# Editing a minibinder against the Mini-circle protein

The binder covers a patch of the Mini-circle protein where helices bearing tryptophans and histidines meet several loops. All structures and binding effects described here come from computation, not measurement.

Target sequence: MRPAGTADERAMLGGWLDWQRATVRMKCAGLTDDQARQALLPSSPRMTVATLVAHLRWAELAWFEVSFLGRQDLAYQDPLELAPPGTPLDRLLDEYDAQCARSREIVAAHQLDELEAWAPEGLELVSLRWIVLHLVEETARHLGHLDALRELTDGTTSY

Starting minibinder, 86 residues: SKEAVEEFLEDNPDNLAFIELLLERYALAAESSIGSEGGGSPIDMLAFIRDYLEDNGLEDQIDPDIKQKARDVEDAYEDLNFDDDD

Structure prediction before any mutation:
């Protein structure tokens, strides 16, 4: 559910991000594990529903835990381990939701003006507010990719 | 600067998730800075990482959305800075 149109800033940002997060699972509903692994975009053969969900989990971890909290020990993930062959879609979605819960705890424990602890060499640090807004943007963009994959899989549209 | 990132990449050539993180962060910063700075700029680092991936045959292993974002940012810089300075 989207936040109320008169919500304060924290409720607005958190509510919009949570709406995007919940929509990821909704747009995966009814897919089989085989369907989730189909490479249906010729110009993007590695983009599948499974890898997209795994990427979204990684994006949450990278922004909130690696960048904002400075947990650079978490940045060393093998890409083959993000969506290992044979992992069921429901497991990938559960792992995404678990990461989103950790991300919510981080946002609740910090001020929106607080700067991230780490950025790549040479970059200025961004605020928690910026990170939340960026994840709204990134998740929404990938929901568009998920819509395209879903339509190619079984003709489902969800505009 | 570039030397530190190069050393990391050489020490961790198979950490594609972290390389994707770097590529995305430098692309975002470069997009925000189009036309406003030089030397050590995010666009220079973006080009360096792209060259690294190409030199090591890794470009096909990068998330296509991240790769396209980086390409779009580099193209925008070429369009804005195209002239006869060279």
């Amino acid at each position: 559910m989207r936040p109320a149109g008169t919500a304060d800033e924290r409720a607005m940002l958190g509510g919009w991000l949570d709406w995007q997060r919940a929509t990821v699972r909704m747009k995966c509903a009814g897919l089989t594990d085989d369907q989730a692994r189909q490479a249906l975009l010729p110009s993007s053969p590695r983009m599948t529903v499974a890898t997209l969900v795994a990427h979204l989990r990684w994006a949450e971890l990278a922004w909130f835990e690696v960048s904002f909290l400075g947990r650079q020990d978490l940045a060393y993930q093998d890409p083959l381990e993000l969506a290992p062959p044979g992992t069921p879609l429901d497991r990938l979605l559960d792992e995404y939701d678990a990461q989103c819960a950790r991300s919510r705890e981080i946002v609740a424990a910090h001020q929106l003006d607080e700067l991230e602890a780490w950025a790549p060499e040479g970059l200025e640090l961004v605020s928690l507010r910026w990170i939340v807004l960026h994840l709204v943007e990134e998740t929404a963009r990938h929901l568009g990719h998920l819509d395209a994959l879903r339509e190619l899989t079984d003709g489902t549209t969800s505009y | 600067s570039k030397e530190a990132v190069e050393e990391f990449l050489e020490d961790n050539p198979d950490n594609l998730a972290f390389i994707e993180l770097l590529l995305e962060r430098y692309a975002l910063a470069a997009e925000s800075s189009i036309g406003s700075e030089g030397g050590g700029s995010p666009i220079d680092m973006l080009a360096f990482i792209r060259d690294y991936l190409e030199d090591n045959g890794l470009e096909d292993q990068i998330d296509p959305d991240i790769k396209q974002k980086a390409r779009d940012v580099e193209d925008a810089y070429e369009d804005l800075n195209f002239d006869d300075d060279d």

Each mutant is built on and compared with the reference, the best design so far. Edited residues always belong to the binder.

## p.Ser1His/p.Ala29Met/p.Pro64Thr

Ser1 makes a backbone hydrogen bond to target Glu121, Ala29 rests on target Leu123, and Pro64 on target Ser44. Binding-wise, this mutant is predicted to be impaired.

His1 still bonds to target Glu121, Met29 reaches target Trp130 as well, and Thr64 bonds to the backbone of target Ser43. These contacts do not explain the decline.

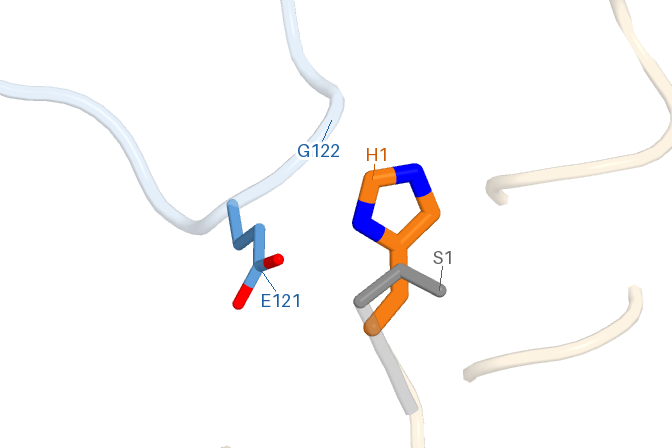
Close-up of p.Ser1His beside target Glu121 and Gly122, with the old side chain gray, the new one orange and target residues blue. These views use one predicted model apiece and draw its polar contacts as dashes; some don't hold up in repeat predictions, and the text doesn't count them.

## p.Asp14Thr

Loop residue Asp14 only grazes target Pro79. One would expect this mutant to bind about as tightly as the reference.

Thr14 has no lasting target contact, which suggests that the aspartate side chain contributes little.

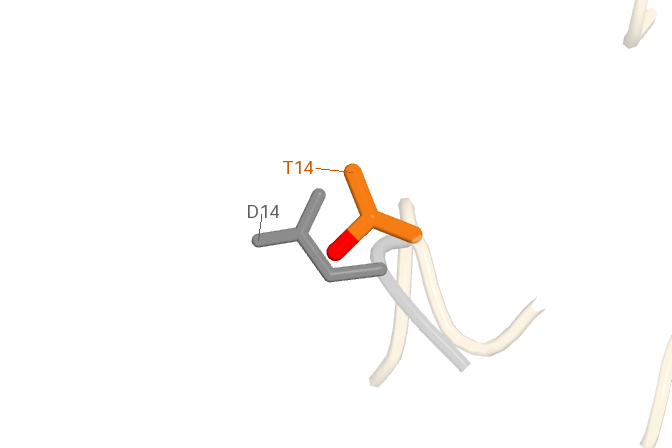
Close-up of p.Asp14Thr, with no target residue near enough to draw.

## p.Phe8Tyr/p.Leu21Ala/p.Tyr26Phe

Phe8, in helix 1, brushes target Tyr76. In helix 2, Leu21 lies against target Trp118, while Tyr26 covers target Pro120 and Leu123 and bonds to the backbone of target Glu121. Prediction places this mutant far below the reference.

No reliable binding geometry emerges. Shrinking Leu21 removes nonpolar surface, and Phe26 lacks the hydrogen-bonding hydroxyl. Either could matter, but neither is tested alone.

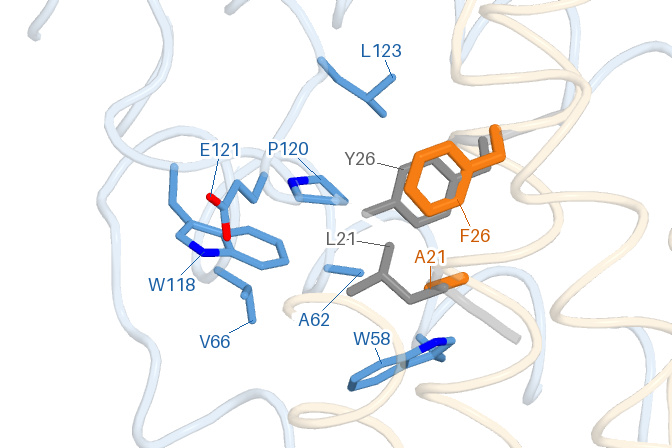
Close-up of p.Tyr26Phe and p.Leu21Ala among target Val66, Trp118, Pro120, Glu121 and Leu123.

## p.Leu16Phe

Leu16, early in helix 2, leans on target Pro79. This edit is expected to leave the complex essentially unchanged.

Phe16 makes no persistent contact, so the packing against that proline appears dispensable.

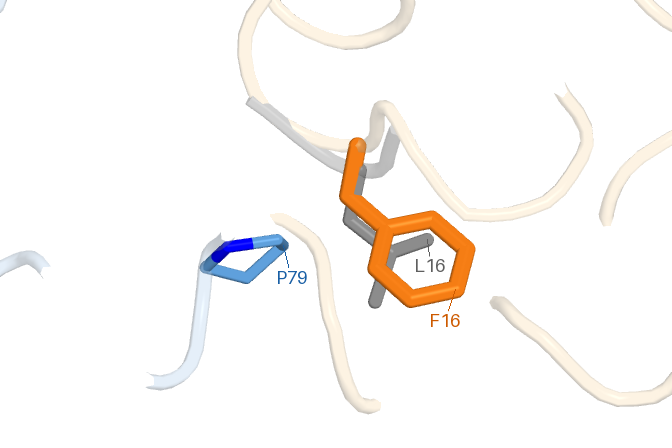
Close-up of p.Leu16Phe near target Pro79.

## p.Pro64Asn

Pro64, in helix 4, sits against target Ser44. The computed outcome is a binder likely on par with the reference.

Asn64 touches the same serine, suggesting that this contact does not need a proline ring.

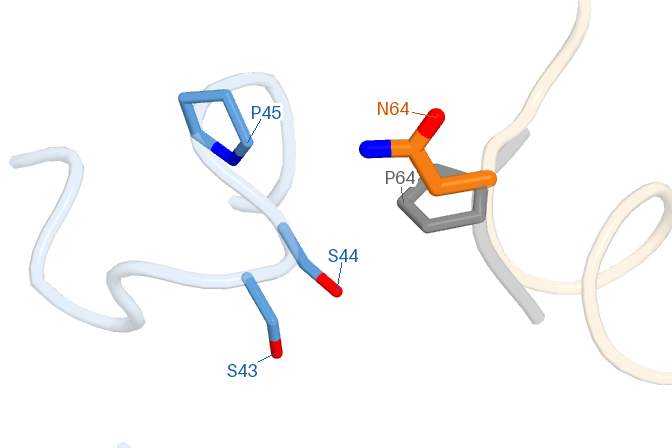
Close-up of p.Pro64Asn beside target Ser43, Ser44 and Pro45.

## p.Ala17Gly

Ala17, in helix 2, presses against target Trp58 and Gln77. With this edit, the modelled complex seems more tightly bound.

Gly17 makes a backbone hydrogen bond to target Trp58. Binder Glu24 gains packing on target Trp63, and binder Asp63 on target His55. Glycine usually costs helix stability, but removing the methyl group here may let the backbone settle closer to the target. This mutant becomes the reference.

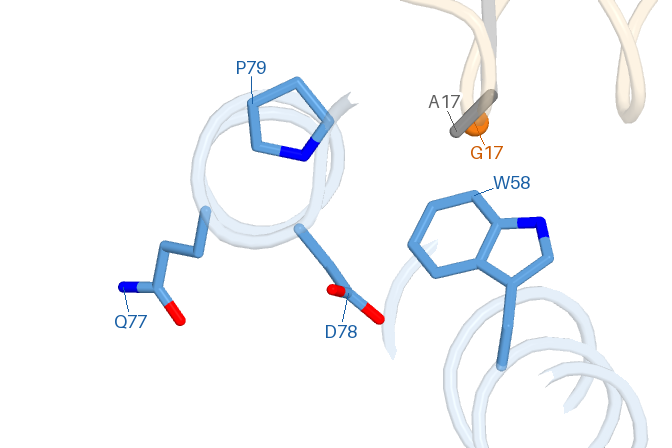
Close-up of p.Ala17Gly next to target Trp58, Gln77, Asp78 and Pro79.

## p.Ser1Arg/p.Asp14Thr/p.Leu21Tyr/p.Pro42Arg

Ser1 skims target Glu121, Asp14 has no stable partner, Leu21 nestles against target Val66 and Trp118, and Pro42 grazes target Leu123. Predicted binding is impaired in this mutant.

Arg1 finds no partner, Thr14 meets target Pro79, and Arg42 rests on target Leu123. Tyr21 shifts to target Ala62, Trp63 and Pro120 and bonds to target Ser67, while binder Glu24 loses its packing on target Trp63. The larger ring may fit the leucine's site poorly, though the other edits could contribute.

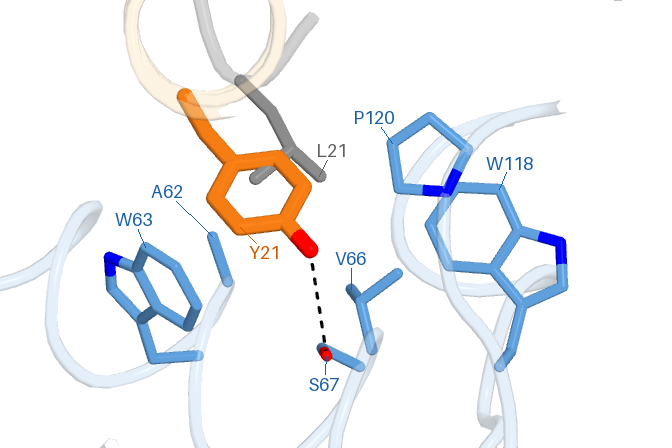
Close-up of p.Leu21Tyr among target Ala62, Trp63, Val66, Ser67, Trp118 and Pro120.

## p.Asp14Gly/p.Asn15Tyr/p.Leu28Asp

Asp14 has no regular contact, Asn15 bonds to the backbone of target Ala75, and Leu28, in helix 2, lies on target Trp63. One would expect this mutant to bind much more weakly than the reference.

Gly14 brushes target Asp78, Tyr15 trades the hydrogen bond for packing on target Tyr76, and Asp28 hardly reaches target Trp130. Replacing leucine with a carboxylate beside tryptophans is a plausible cost, as is the lost bond.

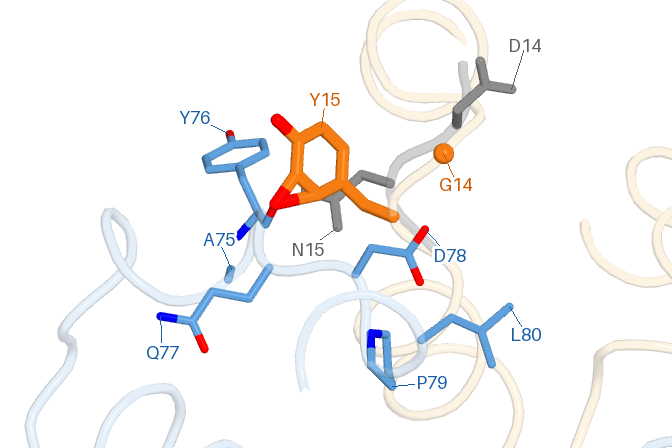
Close-up of p.Asn15Tyr and p.Asp14Gly along the target stretch from Ala75 to Leu80.

## p.Phe8Arg/p.Leu16Ala/p.Gly38Lys/p.Gln61Lys

Phe8 rests on target Tyr76, Leu16 on target Leu80, and loop residue Gln61 on target Arg46, while Gly38 has no fixed partner. Prediction places this mutant above the reference.

Arg8 hydrogen-bonds to target Gln72 and Tyr76, and Lys61 forms a salt bridge with target Asp78. Ala16 only skims the target, and Lys38 stays free. Backbone-to-backbone hydrogen bonds appear from binder Asp14 and Gly17 to target Gln77, and from binder Phe18 to target Ala75. Closer pairing with this loop may explain the gain, though no single edit can be credited. All four carry forward in the new reference.

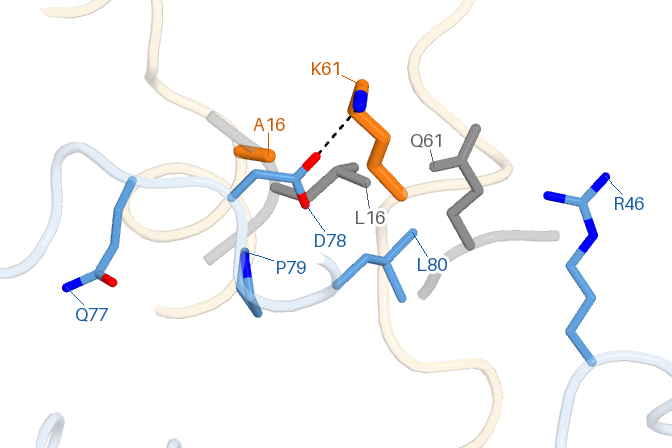
Close-up of p.Leu16Ala and p.Gln61Lys near target Arg46, Gln77, Asp78, Pro79 and Leu80.

## p.Ala16Asn

Ala16 lightly touches target Gln77, Asp78 and Pro79. This edit is expected to leave the strength of the complex about the same.

Asn16 settles on target Asp78. Binder Lys61 loses its bridge to that aspartate, and binder Glu24 its bond to target His134, so neither link seems essential.

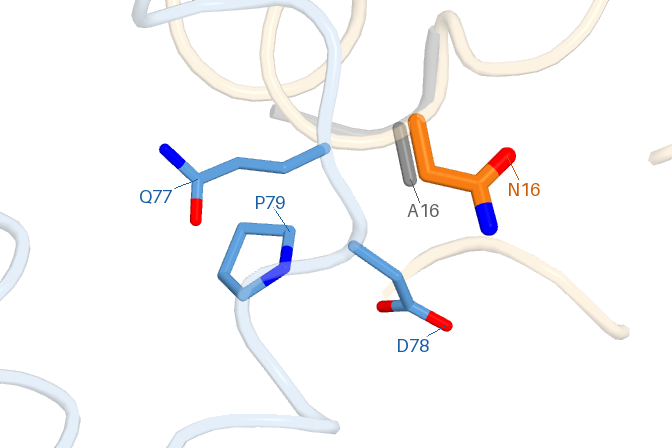
Close-up of p.Ala16Asn beside target Gln77, Asp78 and Pro79.

## p.Ala4Gly/p.Glu20Lys/p.Glu24Arg/p.Asp65Ser

Ala4 grazes target Glu121, and Glu20 bonds to target Trp58. Glu24 lies on target Trp63 and bonds to target His134, close to the like charge of target Glu138. Asp65 bridges to target Arg141 and touches target His142. The computed outcome is a binder likely far looser than the reference.

Arg24 does pair with target Glu138, but Lys20 merely rests on target Trp58, Ser65 gives up its salt bridge, and Gly4 loses contact. Both backbone bonds to target Gln77 disappear. Relieving one charge repulsion apparently cannot offset these losses.

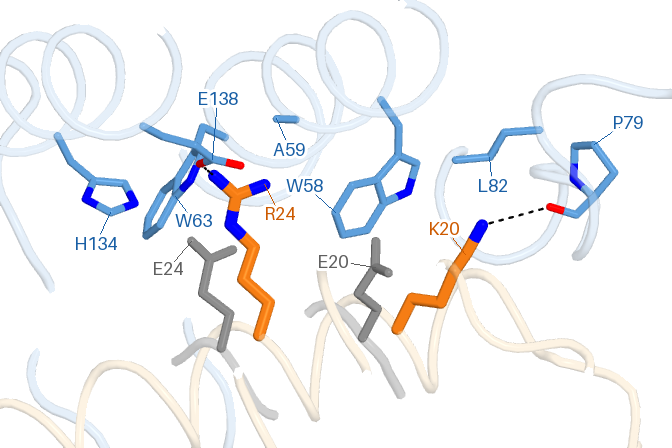
Close-up of p.Glu24Arg and p.Glu20Lys near target Trp58, Trp63, His134 and Glu138.

## p.Ala16Tyr/p.Tyr26Phe/p.Leu28Val/p.Asp63Ser

Ala16 skims target Gln77 through Pro79, and Tyr26 covers target Pro120 and Leu123 while bonding to the target Glu121 backbone. Leu28 spans target Trp63 and His134, and Asp63 meets target His55. With these edits, the modelled complex seems much more loosely bound.

Phe26 keeps its packing but loses the bond, and the shorter Val28 moves to target Trp130. Tyr16 rests on target Asp78, Ser63 hardly reaches target His55, and binder Asp14 lets go of target Gln77. Both mutants containing Phe26 fare badly in prediction, which hints that the hydroxyl matters without proving it.

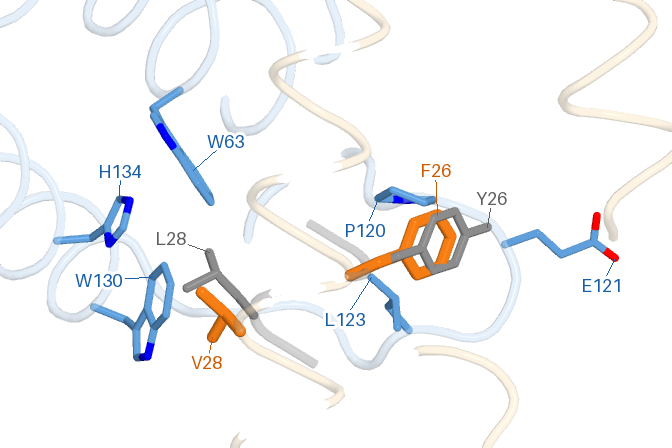
Close-up of p.Tyr26Phe and p.Leu28Val among target Trp63, Pro120, Glu121, Leu123, Trp130 and His134.

## p.Lys69Glu

Lys69, in helix 4, has no consistent target contact. Binding-wise, this mutant is predicted to be about unchanged.

Glu69 gains a salt bridge with target Arg141. Exposed ion pairs often add little because water competes for both charges, which may apply here.

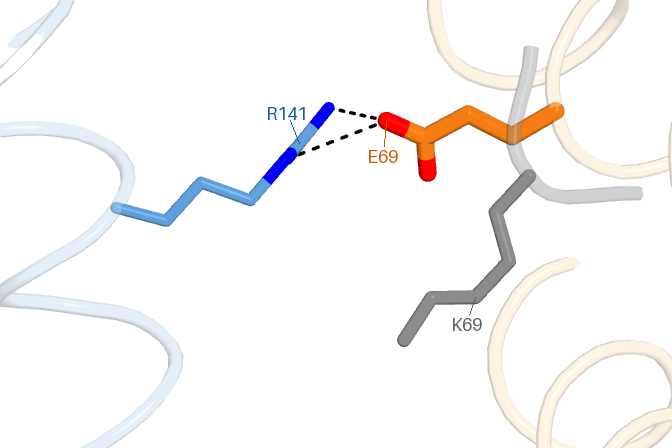
Close-up of p.Lys69Glu beside target Arg141.

## p.Ser1Gly/p.Gly40Glu/p.Lys69Arg

Ser1 bonds through its backbone to target Glu121, while Gly40 and Lys69 lack regular partners. One would expect this mutant to bind roughly as tightly as the reference.

Gly1 keeps the bond, which needs no side chain, and Glu40 stays free. Arg69 sits near target Arg141 without evident penalty, so position 69 seems indifferent to charge.

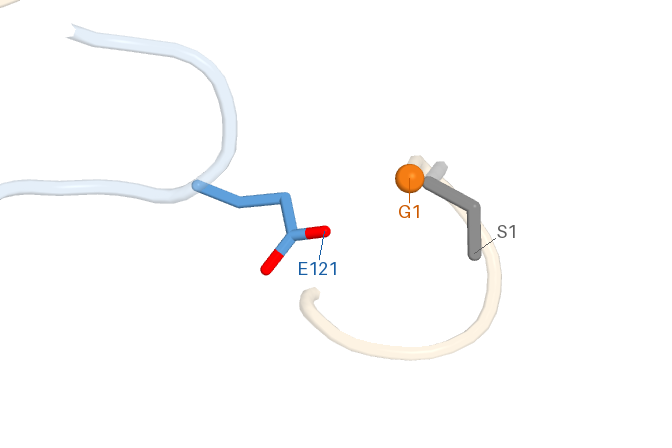
Close-up of p.Ser1Gly beside target Glu121.

## p.Gly17Phe/p.Tyr26Trp/p.Asp60Arg/p.Lys69Thr

Gly17 pairs with the backbone of target Gln77, and Tyr26 engages target Pro120, Glu121 and Leu123. Asp60 brushes target Arg46 and Leu80, and Lys69 is free. Prediction places this mutant far below the reference.

Phe17 wedges among target Trp58, Leu61, Ala62, Val66 and Ala75, and the backbone bonds to target Gln77 vanish. Trp26 loses the bond to target Glu121, while Arg60 and Thr69 make only glancing contacts. Bulk at 17 may pry the backbones apart, consistent with the predicted gain from glycine, though this mutant cannot isolate that effect.

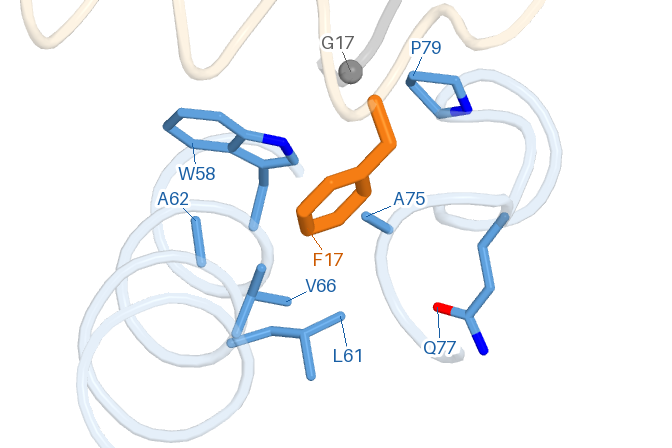
Close-up of p.Gly17Phe among target Trp58, Leu61, Ala62, Val66, Ala75 and Gln77.

## p.Ala4Met/p.Arg8Tyr/p.Arg25Glu/p.Asp63Met

Ala4 grazes target Glu121, Arg8 bonds to target Gln72 and Tyr76, and Asp63 touches target His55. Arg25, in helix 2, lies along target Trp63 and Pro120, bonds to target Ser67 and bridges to target Glu116. These edits are expected to weaken the complex greatly.

The mutant cannot be placed on the target with confidence. Charge reversal at 25 is a reasonable suspect, since it would confront target Glu116 with another carboxylate, but the bonding group of Arg8 is also gone.

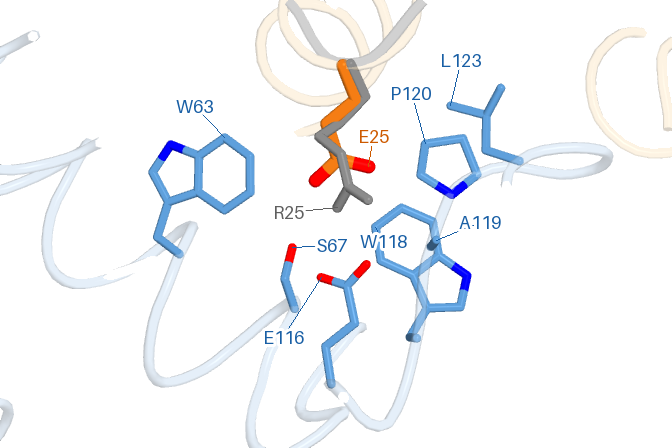
Close-up of p.Arg25Glu, laid onto the earlier design's pose, near target Trp63, Ser67, Glu116 and Pro120.

## p.Ser1Gly/p.Asp14Asn/p.Pro64Glu

Ser1 and Asp14 make backbone bonds to target Glu121 and Gln77, respectively, and Pro64 now lacks a stable partner. The computed outcome is a binder likely tighter than the reference.

Both bonds survive, Asn14 adds packing on target Gln77, and Glu64 brushes target Arg46. A neutral amide may sit more comfortably near target Asp78, although removing this charge with threonine made no predicted difference on the starting design. The cause remains unresolved, and all three edits enter the new reference.

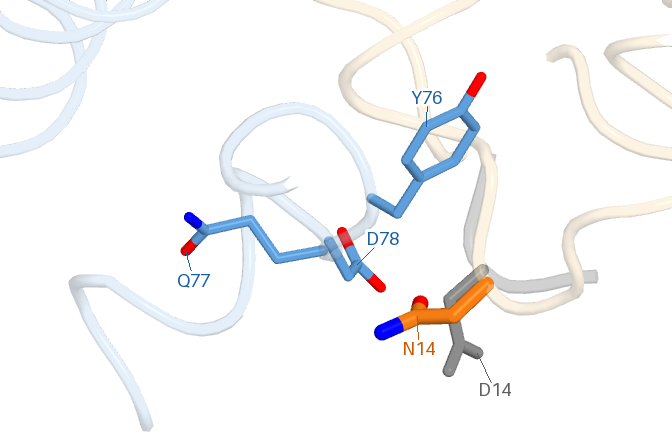
Close-up of p.Asp14Asn beside target Tyr76, Gln77 and Asp78.

## p.Phe18Val/p.Arg25Asn/p.Leu28His/p.Asp60Trp

Phe18 pairs with the target Ala75 backbone and rests on target Ala75, Tyr76 and Trp118. Arg25 engages target Trp63, Ser67, Glu116 and Pro120. Leu28 spans target Trp63 and His134, and Asp60 bridges to target Arg46. With these edits, the modelled complex seems far more loosely bound.

Val18 retains only target Tyr76, Asn25 only target Pro120, and His28 turns to target Trp130. Trp60 keeps a backbone bond to target Arg46 but no salt bridge, and both backbone bonds to target Gln77 are lost. Stripping so many helix 2 contacts at once probably accounts for much of the drop.

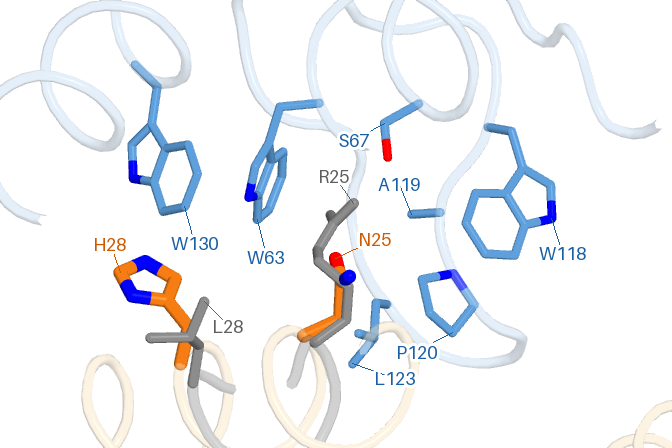
Close-up of p.Arg25Asn and p.Leu28His among target Trp63, Ser67, Trp118, Pro120 and Trp130.

## The resulting design

The best design carries p.Ser1Gly/p.Phe8Arg/p.Asp14Asn/p.Leu16Ala/p.Ala17Gly/p.Gly38Lys/p.Gln61Lys/p.Pro64Glu. It is predicted to bind far better than the start, with a confidently modelled interface.

Final sequence: GKEAVEERLEDNPNNAGFIELLLERYALAAESSIGSEKGGSPIDMLAFIRDYLEDNGLEDKIDEDIKQKARDVEDAYEDLNFDDDD

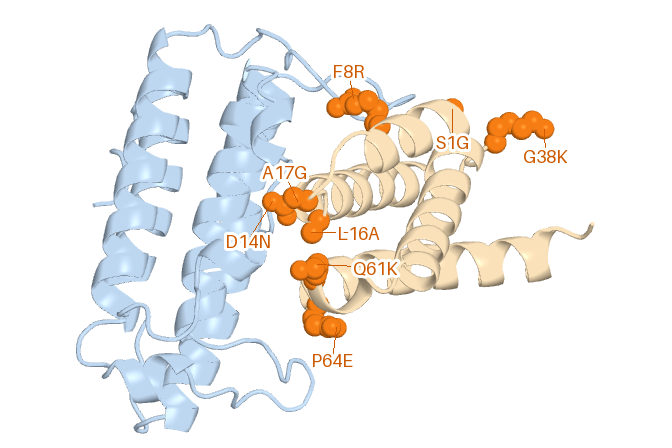
The whole final complex, with the target pale blue, the binder pale orange and side chains that differ from the start as orange spheres.

## What this target wants

The predictions favor close backbone pairing between binder positions 14, 17 and 18 and target Ala75 and Gln77. Glycine at 17 is the only substitution shown to help on its own. Arg8 accompanies this pairing with hydrogen bonds to the neighboring target Gln72 and Tyr76.

Helix 2 carries most of the interface. The favored designs keep nonpolar Phe18 and Leu21 against target Trp118, and Leu28 against target Trp63 and His134. They also keep the long, positive Arg25 for target Ser67 and Glu116, and Tyr26, with its ring on target Pro120 and Leu123 and its hydroxyl available for bonding. Acidic side chains remain at 20 and 24, and at 60 and 65 opposite target Arg46 and Arg141. These preferences come from combined edits, so each is tentative.

Binder positions 16, 64 and 69 tolerate varied side chains, and an extra salt bridge alone need not help. The predictions argue against bulk at 17, shorter or oppositely charged side chains along the contact face of helix 2, and changes that pull the binder backbone away from target Gln77.